Variants of a nanobody against a DUF3168 domain-containing protein

The target was a DUF3168 domain-containing protein, modelled with this sequence: MGRTRFRRKDILKKLTEIFGDVSRNVFVTDRPAANEDTMKDFVVVSLPIGIYDRHAYQDTYCRIEVFVRNRKNGIEATDALETMQQAVIDKFPLSNELFSATTPRLLPGGDDGLGFHCLIIQAKMIIK

The starting nanobody was: EVQLVESGGGLVKPGGSLRLSCAASGFTLSDYYTAWFRQAPGKEREFVSAIVSSTYTKYVDSVKGRFTISRDNAKNSLYLQMNSLRAEDTAVYYCAALDTPDFEAEGVKYWGQGTLVTVSS

Co-folded model of the target and the binder:
């Protein structure tokens, strides 16, 4: 019987590499507490639930949150946010040596209270 | 010093083709959203096309299917292949780098000097 292994760190690193193509500002798990005025967009990659070991494979969900700086008066920059949303969706399906990820779903995010609005893309992940 | 230098403009007949090039220096082009804008005589600069990511490009409707944007990261260069050119494509074409996926002229961080494209009989 082989030893169970969970590769959370490696999976998050790969997600960061993939979504670095969408935004030059990619963070893991948590959004940054402070932002430079020049940061206009960022992405947070995370595994929002536990990794489940099914013996022949493992599964979880990945979450890709896209953030775009608000327009003046705190209003959502709708066109820019939609652009980021589509750029993330266009990466799916993902397939590489660590995992595959499919079935992206768009979830609402809203105003983060720190000058950005966000949208959430969440997809099913099969870990190899 | 940061520079964007366009080339490849010229005079072409309707239905013809041109390929524009933009060489970036002083910064890494792939760290930015990259785009082409154009300015026809007497008009404001308008969005033409952008690379958002390696898998997502945007085009203004009037050029869709005729123009193709591409980037060569090893050469730090952006390109615009323009086919089936029309008189209304006559404009000065500008290379642009942006730190926002909002492709308005006011949001451009670095501009090139422009290259003139004239489509005329």
């Amino acid at each position: 019987m082989g030893r169970t292994r969970f590769r959370r760190k490696d999976i998050l690193k790969k997600l960061t590499e993939i979504f670095g193509d969408v935004s030059r500002n990619v963070f893991v798990t948590d959004r940054p507490a402070a932002n430079e005025d020049t940061m206009k967009d960022f992405v947070v990659v995370s595994l929002p639930i536990g990794i489940y070991d099914r013996h022949a494979y493992q599964d979880t969900y990945c979450r890709i949150e896209v953030f775009v700086r608000n327009r003046k008066n705190g209003i959502e920059a709708t066109d820019a946010l939609e652009t980021m949303q589509q750029a993330v969706i266009d990466k799916f399906p993902l397939s590489n040596e660590l995992f595959s990820a499919t079935t992206p779903r768009l979830l609402p995010g809203g105003d983060d209270g720190l000058g950005f609005h966000c949208l959430i893309i969440q997809a099913k992940m099969i870990i190899k | 010093e940061v520079q964007l230098v366009e080339s490849g403009g010229g005079l072409v007949k309707p239905g013809g083709s041109l390929r524009l090039s933009c060489a970036a220096s002083g910064f890494t082009l792939s760290d930015y959203y990259t785009a082409w804008f154009r300015q026809a005589p007497g008009k404001e600069r308008e969005f033409v096309s952008a690379i958002v990511s390696s898998t997502y490009t945007k085009y203004v409707d009037s050029v869709k299917g005729r123009f193709t944007i591409s980037r060569d990261n090893a050469k730090n260069s952006l390109y615009l292949q323009m086919n089936s050119l029309r008189a209304e494509d006559t404009a000065v074409y500008y290379c642009a780098a942006l730190d926002t996926p909002d492709f308005e002229a006011e949001g451009v961080k670095y501009w090139g000097q422009g290259t003139l494209v004239t489509v005329s009989s």

Every structure and outcome described here was predicted by a model, and none has been tested in the laboratory.

The first variant, Y33W in CDR1 (residues are numbered sequentially along each chain), had much weaker predicted binding than the starting design, which remained the incumbent. The binder's Tyr33 had hydrogen-bonded to the backbone of target Val22 and to target Asp41, against which it also rested. Tryptophan keeps an aromatic face but lacks the hydroxyl, which may have mattered in this setting. The model could not place the variant reliably, so that explanation could not be checked.

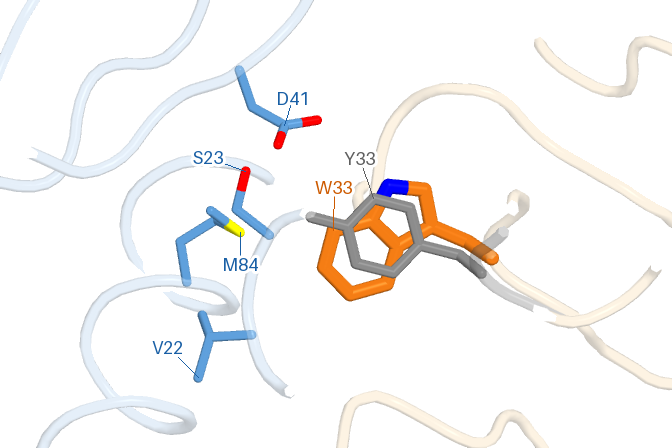
Y33W is shown with the old side chain in gray, the new one in orange, and target Val22, Ser23, Asp41 and Met84 in blue. Here and below, any dashes link polar atoms that lie close in one sampled model; some don't hold up in repeat predictions, and the text doesn't count them.

Y56L, in CDR2, was strongly disfavored by the calculation. The binder's Tyr56 had lain against Thr83, Gln86 and Ala87 on a target helix, and with leucine no dependable complex emerged. Leucine is hydrophobic too, but its shorter, branched side chain probably could not cover the helix as a flat ring did.

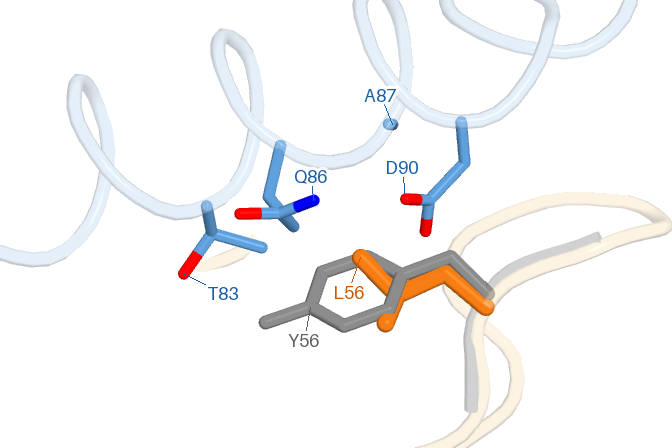
Y56L is shown beside target Thr83, Gln86, Ala87 and Asp90.

With P101H in CDR3, the nanobody was far less likely to bind, by the model. Its Pro101 had nestled among target Asp41, Ala80, Thr83 and Met84. The variant's position on the target was uncertain, but a plausible reading is that the larger, polar imidazole did not suit this close and partly nonpolar site.

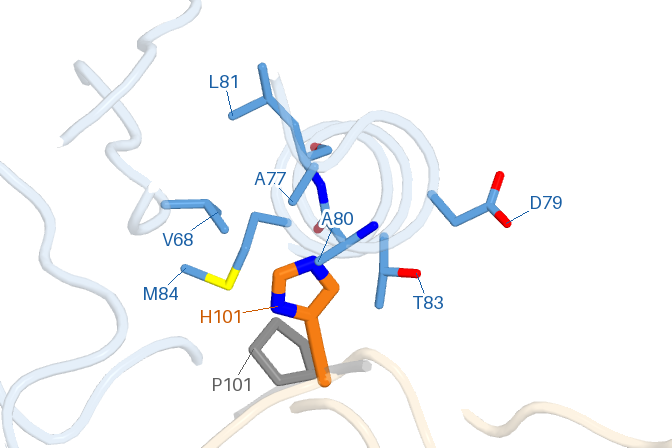
P101H is laid onto the incumbent's pose, near target Ala80, Thr83 and Met84.

S54G, in CDR2, was expected to be a much weaker binder. The binder's Ser54 had hydrogen-bonded to target Asp21 through its backbone, and to target Asp21 and Lys91 through its side chain. Glycine removes the hydroxyl and makes a loop more flexible, and either effect could explain why the model no longer settled on a binding mode.

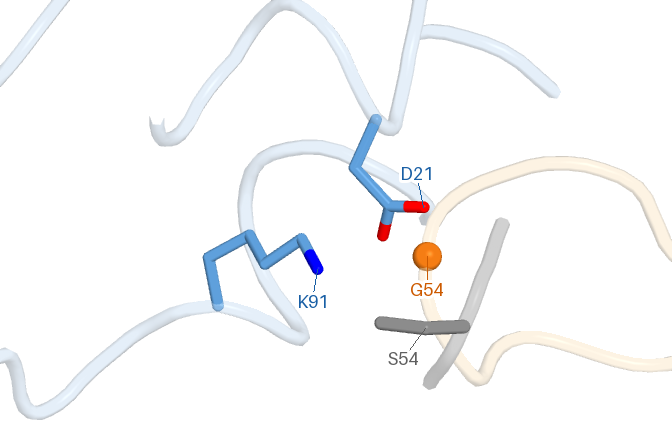
S54G is superposed on the incumbent's pose, with target Asp21 and Lys91.

Predicted binding was also much weaker with Y56N. Asparagine offered a small polar amide where the tyrosine ring had covered target Thr83, Gln86 and Ala87, and the resulting complex was too uncertain to read. Together with leucine, this suggested that neither hydrophobicity nor hydrogen-bonding capacity alone could stand in for the ring's breadth.

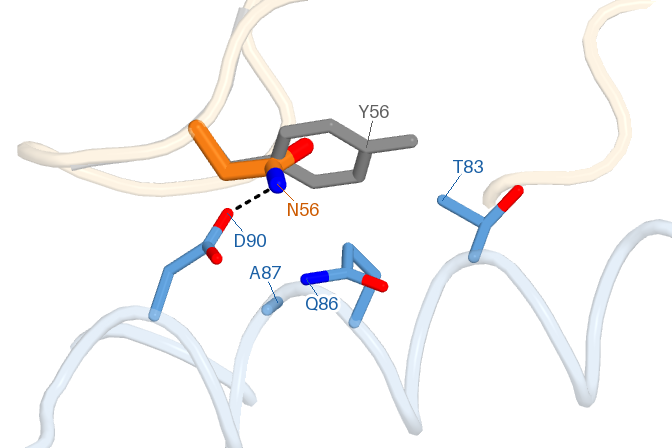
Y56N appears with target Thr83, Gln86, Ala87 and Asp90.

The calculation heavily disfavored T55W. The binder's Thr55, in CDR2, had only grazed target Asp21, Ala87, Asp90 and Lys91, and the tryptophan variant could not be positioned with any assurance. Light contact need not mean spare room: an indole here may have crowded the helix or disturbed the neighboring Ser54 and Tyr56 of the binder.

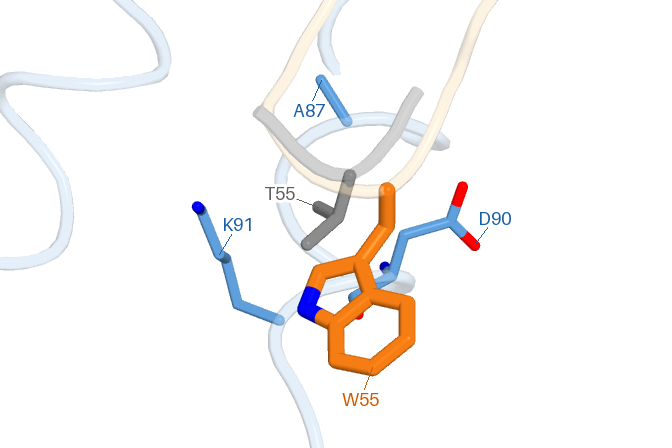
T55W is overlaid on the incumbent's pose, next to target Ala87, Asp90 and Lys91.

S53I weakened predicted binding, though less severely than the preceding replacements. The binder's Ser53 had sat against target Asp21 and Val22. Isoleucine might seem a good partner for a valine, but its branched bulk was perhaps hard to accommodate beside the charged aspartate. No trustworthy arrangement was obtained to confirm this.

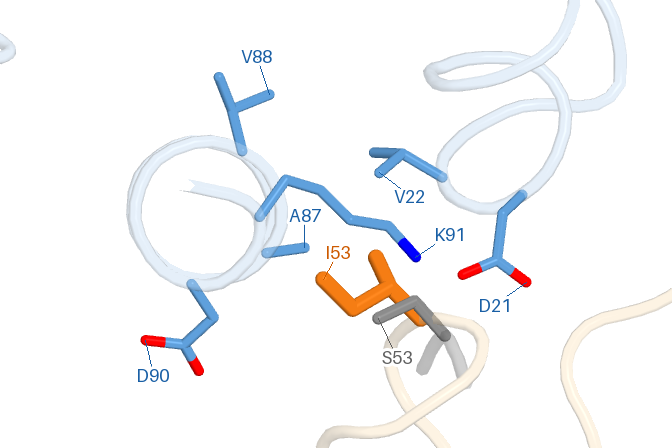
S53I is laid onto the incumbent's pose, among target residues including Asp21, Val22 and Lys91.

Y33N made the nanobody far less likely to bind, by the model, and left its placement unresolved. Asparagine can form hydrogen bonds, but it is much shorter than tyrosine and probably could not span the distance to the target's Val22 backbone and Asp41.

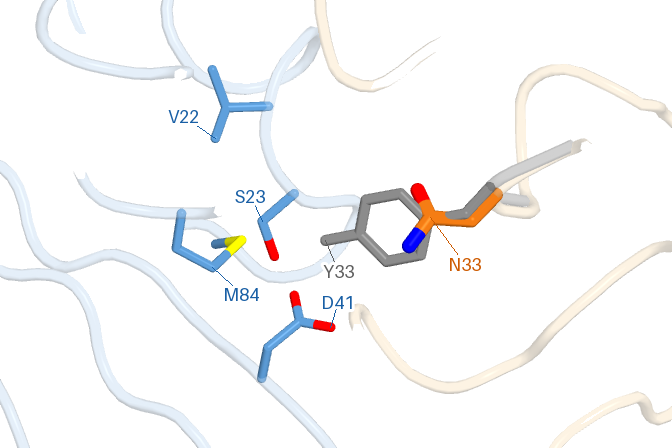
Y33N is superposed on the incumbent's pose, with target Val22, Ser23, Asp41 and Met84.

Y33H was likewise expected to be a much weaker binder. Histidine supplied both a ring and polar atoms, yet gave no convincing complex. It too is shorter than tyrosine, which fitted the idea that the binder needed a long side chain here to reach the backbone of target Val22.

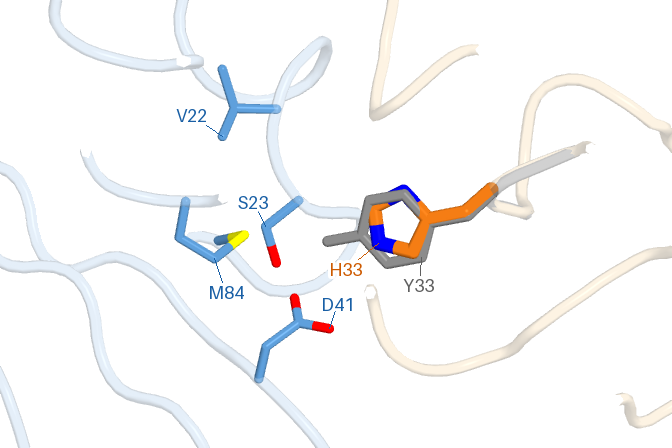
Y33H is overlaid on the incumbent's pose, beside target Val22, Ser23, Asp41 and Met84.

P101V gave stronger predicted binding and became the incumbent. The binder's Val101 kept proline's contacts with target Ala80, Thr83 and Met84, and replaced the packing against target Asp41 with a backbone hydrogen bond. Valine has the backbone NH that proline lacks while remaining compact and nonpolar, a likely reason for the gain. Nearby, binder Thr100 gained a hydrogen bond to target Asp41 and binder Asp99 came against target Lys40, while binder Tyr33 lost its contacts with Asp41. In effect, the target's aspartate passed from CDR1 to CDR3.

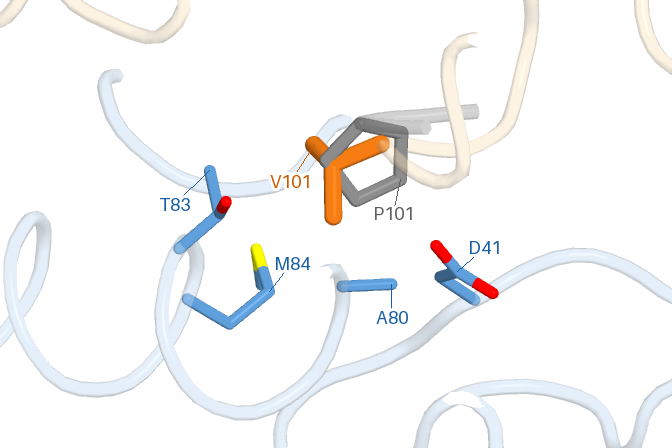
P101V is shown with target Asp41, Ala80, Thr83 and Met84.

Y33W, now made alongside Val101, was strongly disfavored by the calculation. In the incumbent, the binder's Tyr33 retained only its hydrogen bond to the backbone of target Val22, so loss of a bond to target Asp41 could not be the cause this time. The variant had no reliable placement, and the contacts left the result unexplained.

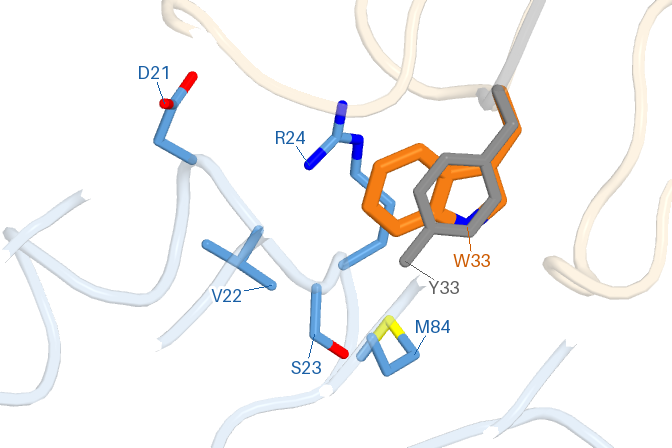
Y33W is laid onto the pose of the Val101 design, near target Val22, Ser23, Arg24 and Met84.

V52I, in CDR2, left predicted binding about the same and was not carried forward. Both valine and isoleucine leaned on target Thr83. The extra carbon was tolerated but found no new partner.

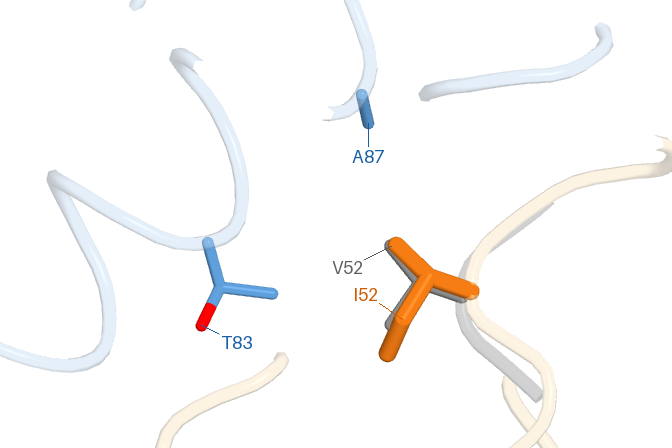
V52I appears beside target Thr83 and Ala87.

S54Y was expected to be a weaker binder than the incumbent. The binder's Tyr54 preserved the backbone hydrogen bond to target Asp21 but lost serine's side-chain bonds to target Asp21 and Lys91. A new contact between binder Asp102 and target Ala77 did not make up the difference. As with glycine, the result pointed to the value of a hydroxyl held close to the backbone.

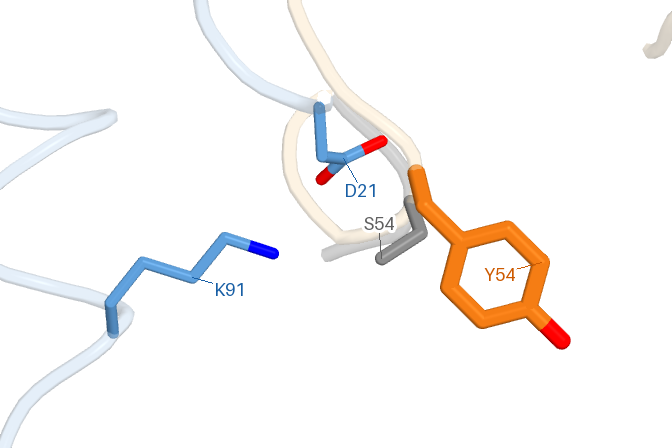
S54Y is shown with target Asp21 and Lys91.

By the model, Y56E was far less likely to bind, and its complex was poorly defined. Glutamate put a flexible, charged chain where tyrosine had spread across target Thr83, Gln86 and Ala87. Since nonpolar and neutral polar replacements had also fared badly, loss of the ring was a simpler explanation than charge alone.

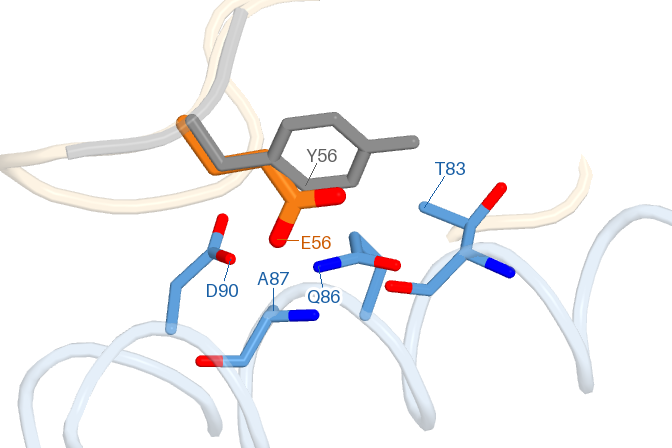
Y56E is superposed on the incumbent's pose, with target Thr83, Gln86, Ala87 and Asp90.

V101W sharply weakened predicted binding. The binder's Val101 had fitted against target Ala80, Thr83 and Met84 while its backbone bonded to target Asp41, and with tryptophan the model found no clear way to seat the nanobody. Like histidine, tryptophan has a backbone NH, so that group apparently helped only when the side chain was small enough for the site.

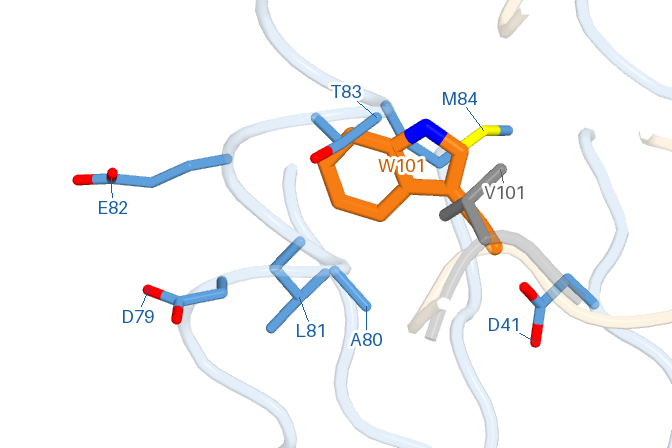
V101W is overlaid on the incumbent's pose, near target Asp41, Ala80, Thr83 and Met84.

G107Y, in CDR3, was favored by the calculation and joined Val101 in the incumbent. The binder's Gly107 had lain just within reach of target Arg69, and Tyr107 made only glancing contact with target Arg69, Arg71 and Lys72. Elsewhere, a salt bridge appeared between binder Asp31, in CDR1, and target Arg24. Replacing glycine may have restrained CDR3 or shifted how the nanobody sat, but the local contacts did not account for the improvement.

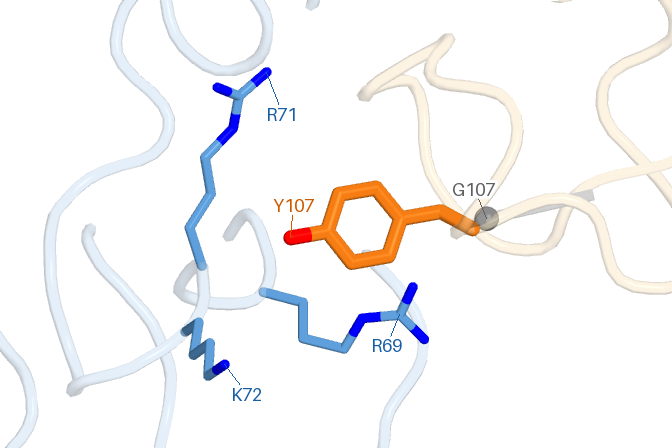
G107Y is shown beside target Arg69, Arg71 and Lys72.

Y107Q was about as likely to bind as the incumbent, by the model, so tyrosine stayed. The binder's Gln107 exchanged the ring's light contacts for a hydrogen bond to target Arg69, and binder Asp102 came against target Ala77. Two quite different side chains thus served about equally, suggesting that this position did not specifically need an aromatic ring.

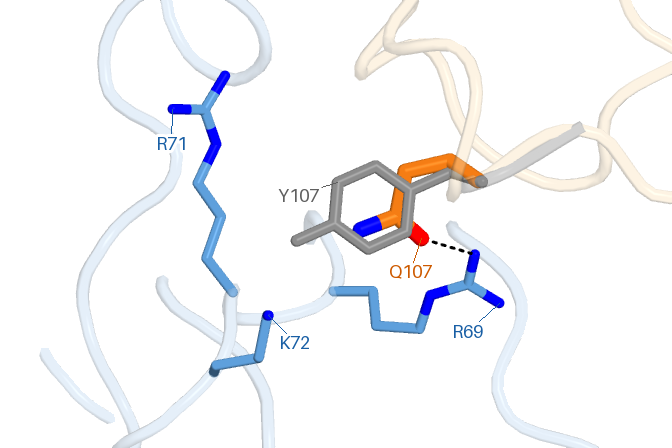
Y107Q appears with target Arg69, Arg71 and Lys72.

Y33W, made in the design carrying Val101 and Tyr107, strengthened predicted binding and was kept. The binder's Trp33 maintained the hydrogen bond to the backbone of target Val22, presumably through its indole NH, and added packing against target Ser23, Asp41 and Met84, while binder Val101 lost contact with target Thr83. The broader ring probably helped by covering more surface without giving up the polar anchor. Yet the same replacement had been strongly disfavored in a design that differed only in having Gly107. Its benefit therefore depended on the residue at binder position 107, for reasons the contacts did not reveal.

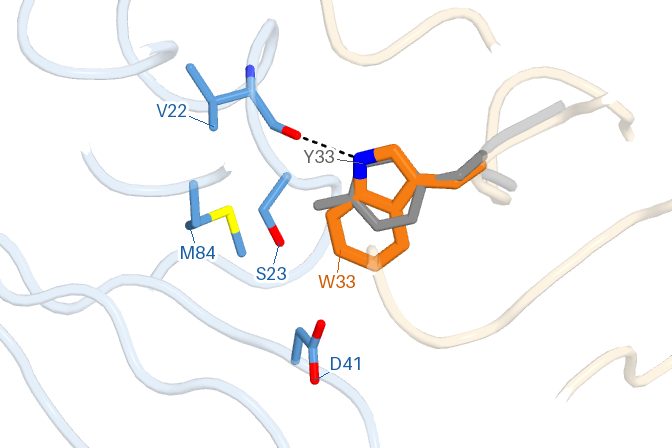
Y33W is shown with target Val22, Ser23, Asp41 and Met84.

The best design overall was Y33W+P101V+G107Y, with much stronger predicted binding than the start and a confidently modelled interface. Its sequence was: EVQLVESGGGLVKPGGSLRLSCAASGFTLSDYWTAWFRQAPGKEREFVSAIVSSTYTKYVDSVKGRFTISRDNAKNSLYLQMNSLRAEDTAVYYCAALDTVDFEAEYVKYWGQGTLVTVSS

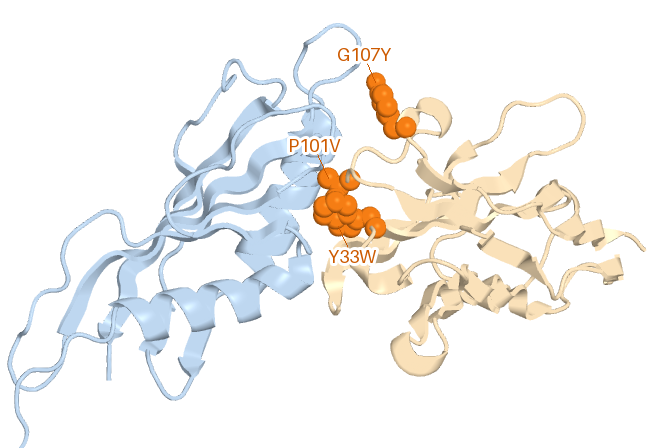
The whole final complex is shown with the target in pale blue, the binder in pale orange, and the side chains from Y33W+P101V+G107Y as orange spheres.

Taken together, the predictions favored a binder that engaged the target's Asp21 to Arg24 stretch, its Lys40 and Asp41 loop, and its helix from Ala80 to Ala87. At binder position 33 they favored a long aromatic side chain able to hydrogen-bond to the backbone of target Val22, with tryptophan preferred to tyrosine only once both Val101 and Tyr107 were present. Binder position 101 did best with a compact nonpolar residue whose backbone could bond to target Asp41. In CDR2, the preferred residues were serine at 53 and 54 beside target Asp21, threonine at 55, and tyrosine at 56 across the helix. There was more latitude at 52, with valine or isoleucine, and at 107, with tyrosine or glutamine.

The final model also paired acidic binder residues with basic target residues: Asp31 with Arg24, Asp102 and Glu104 with Arg71, and Glu106 with Lys72. Binder Lys58 hydrogen-bonded to target Thr83, and binder Lys109 lay close to the like charge of target Lys40. None of those binder positions was varied, so their individual importance remained unknown. The changes the predictions argued against were shortening the binder's side chain at 33, removing the ring at 56, giving up the short hydroxyl-bearing side chain at 54, and adding bulk at 53, 55 or 101.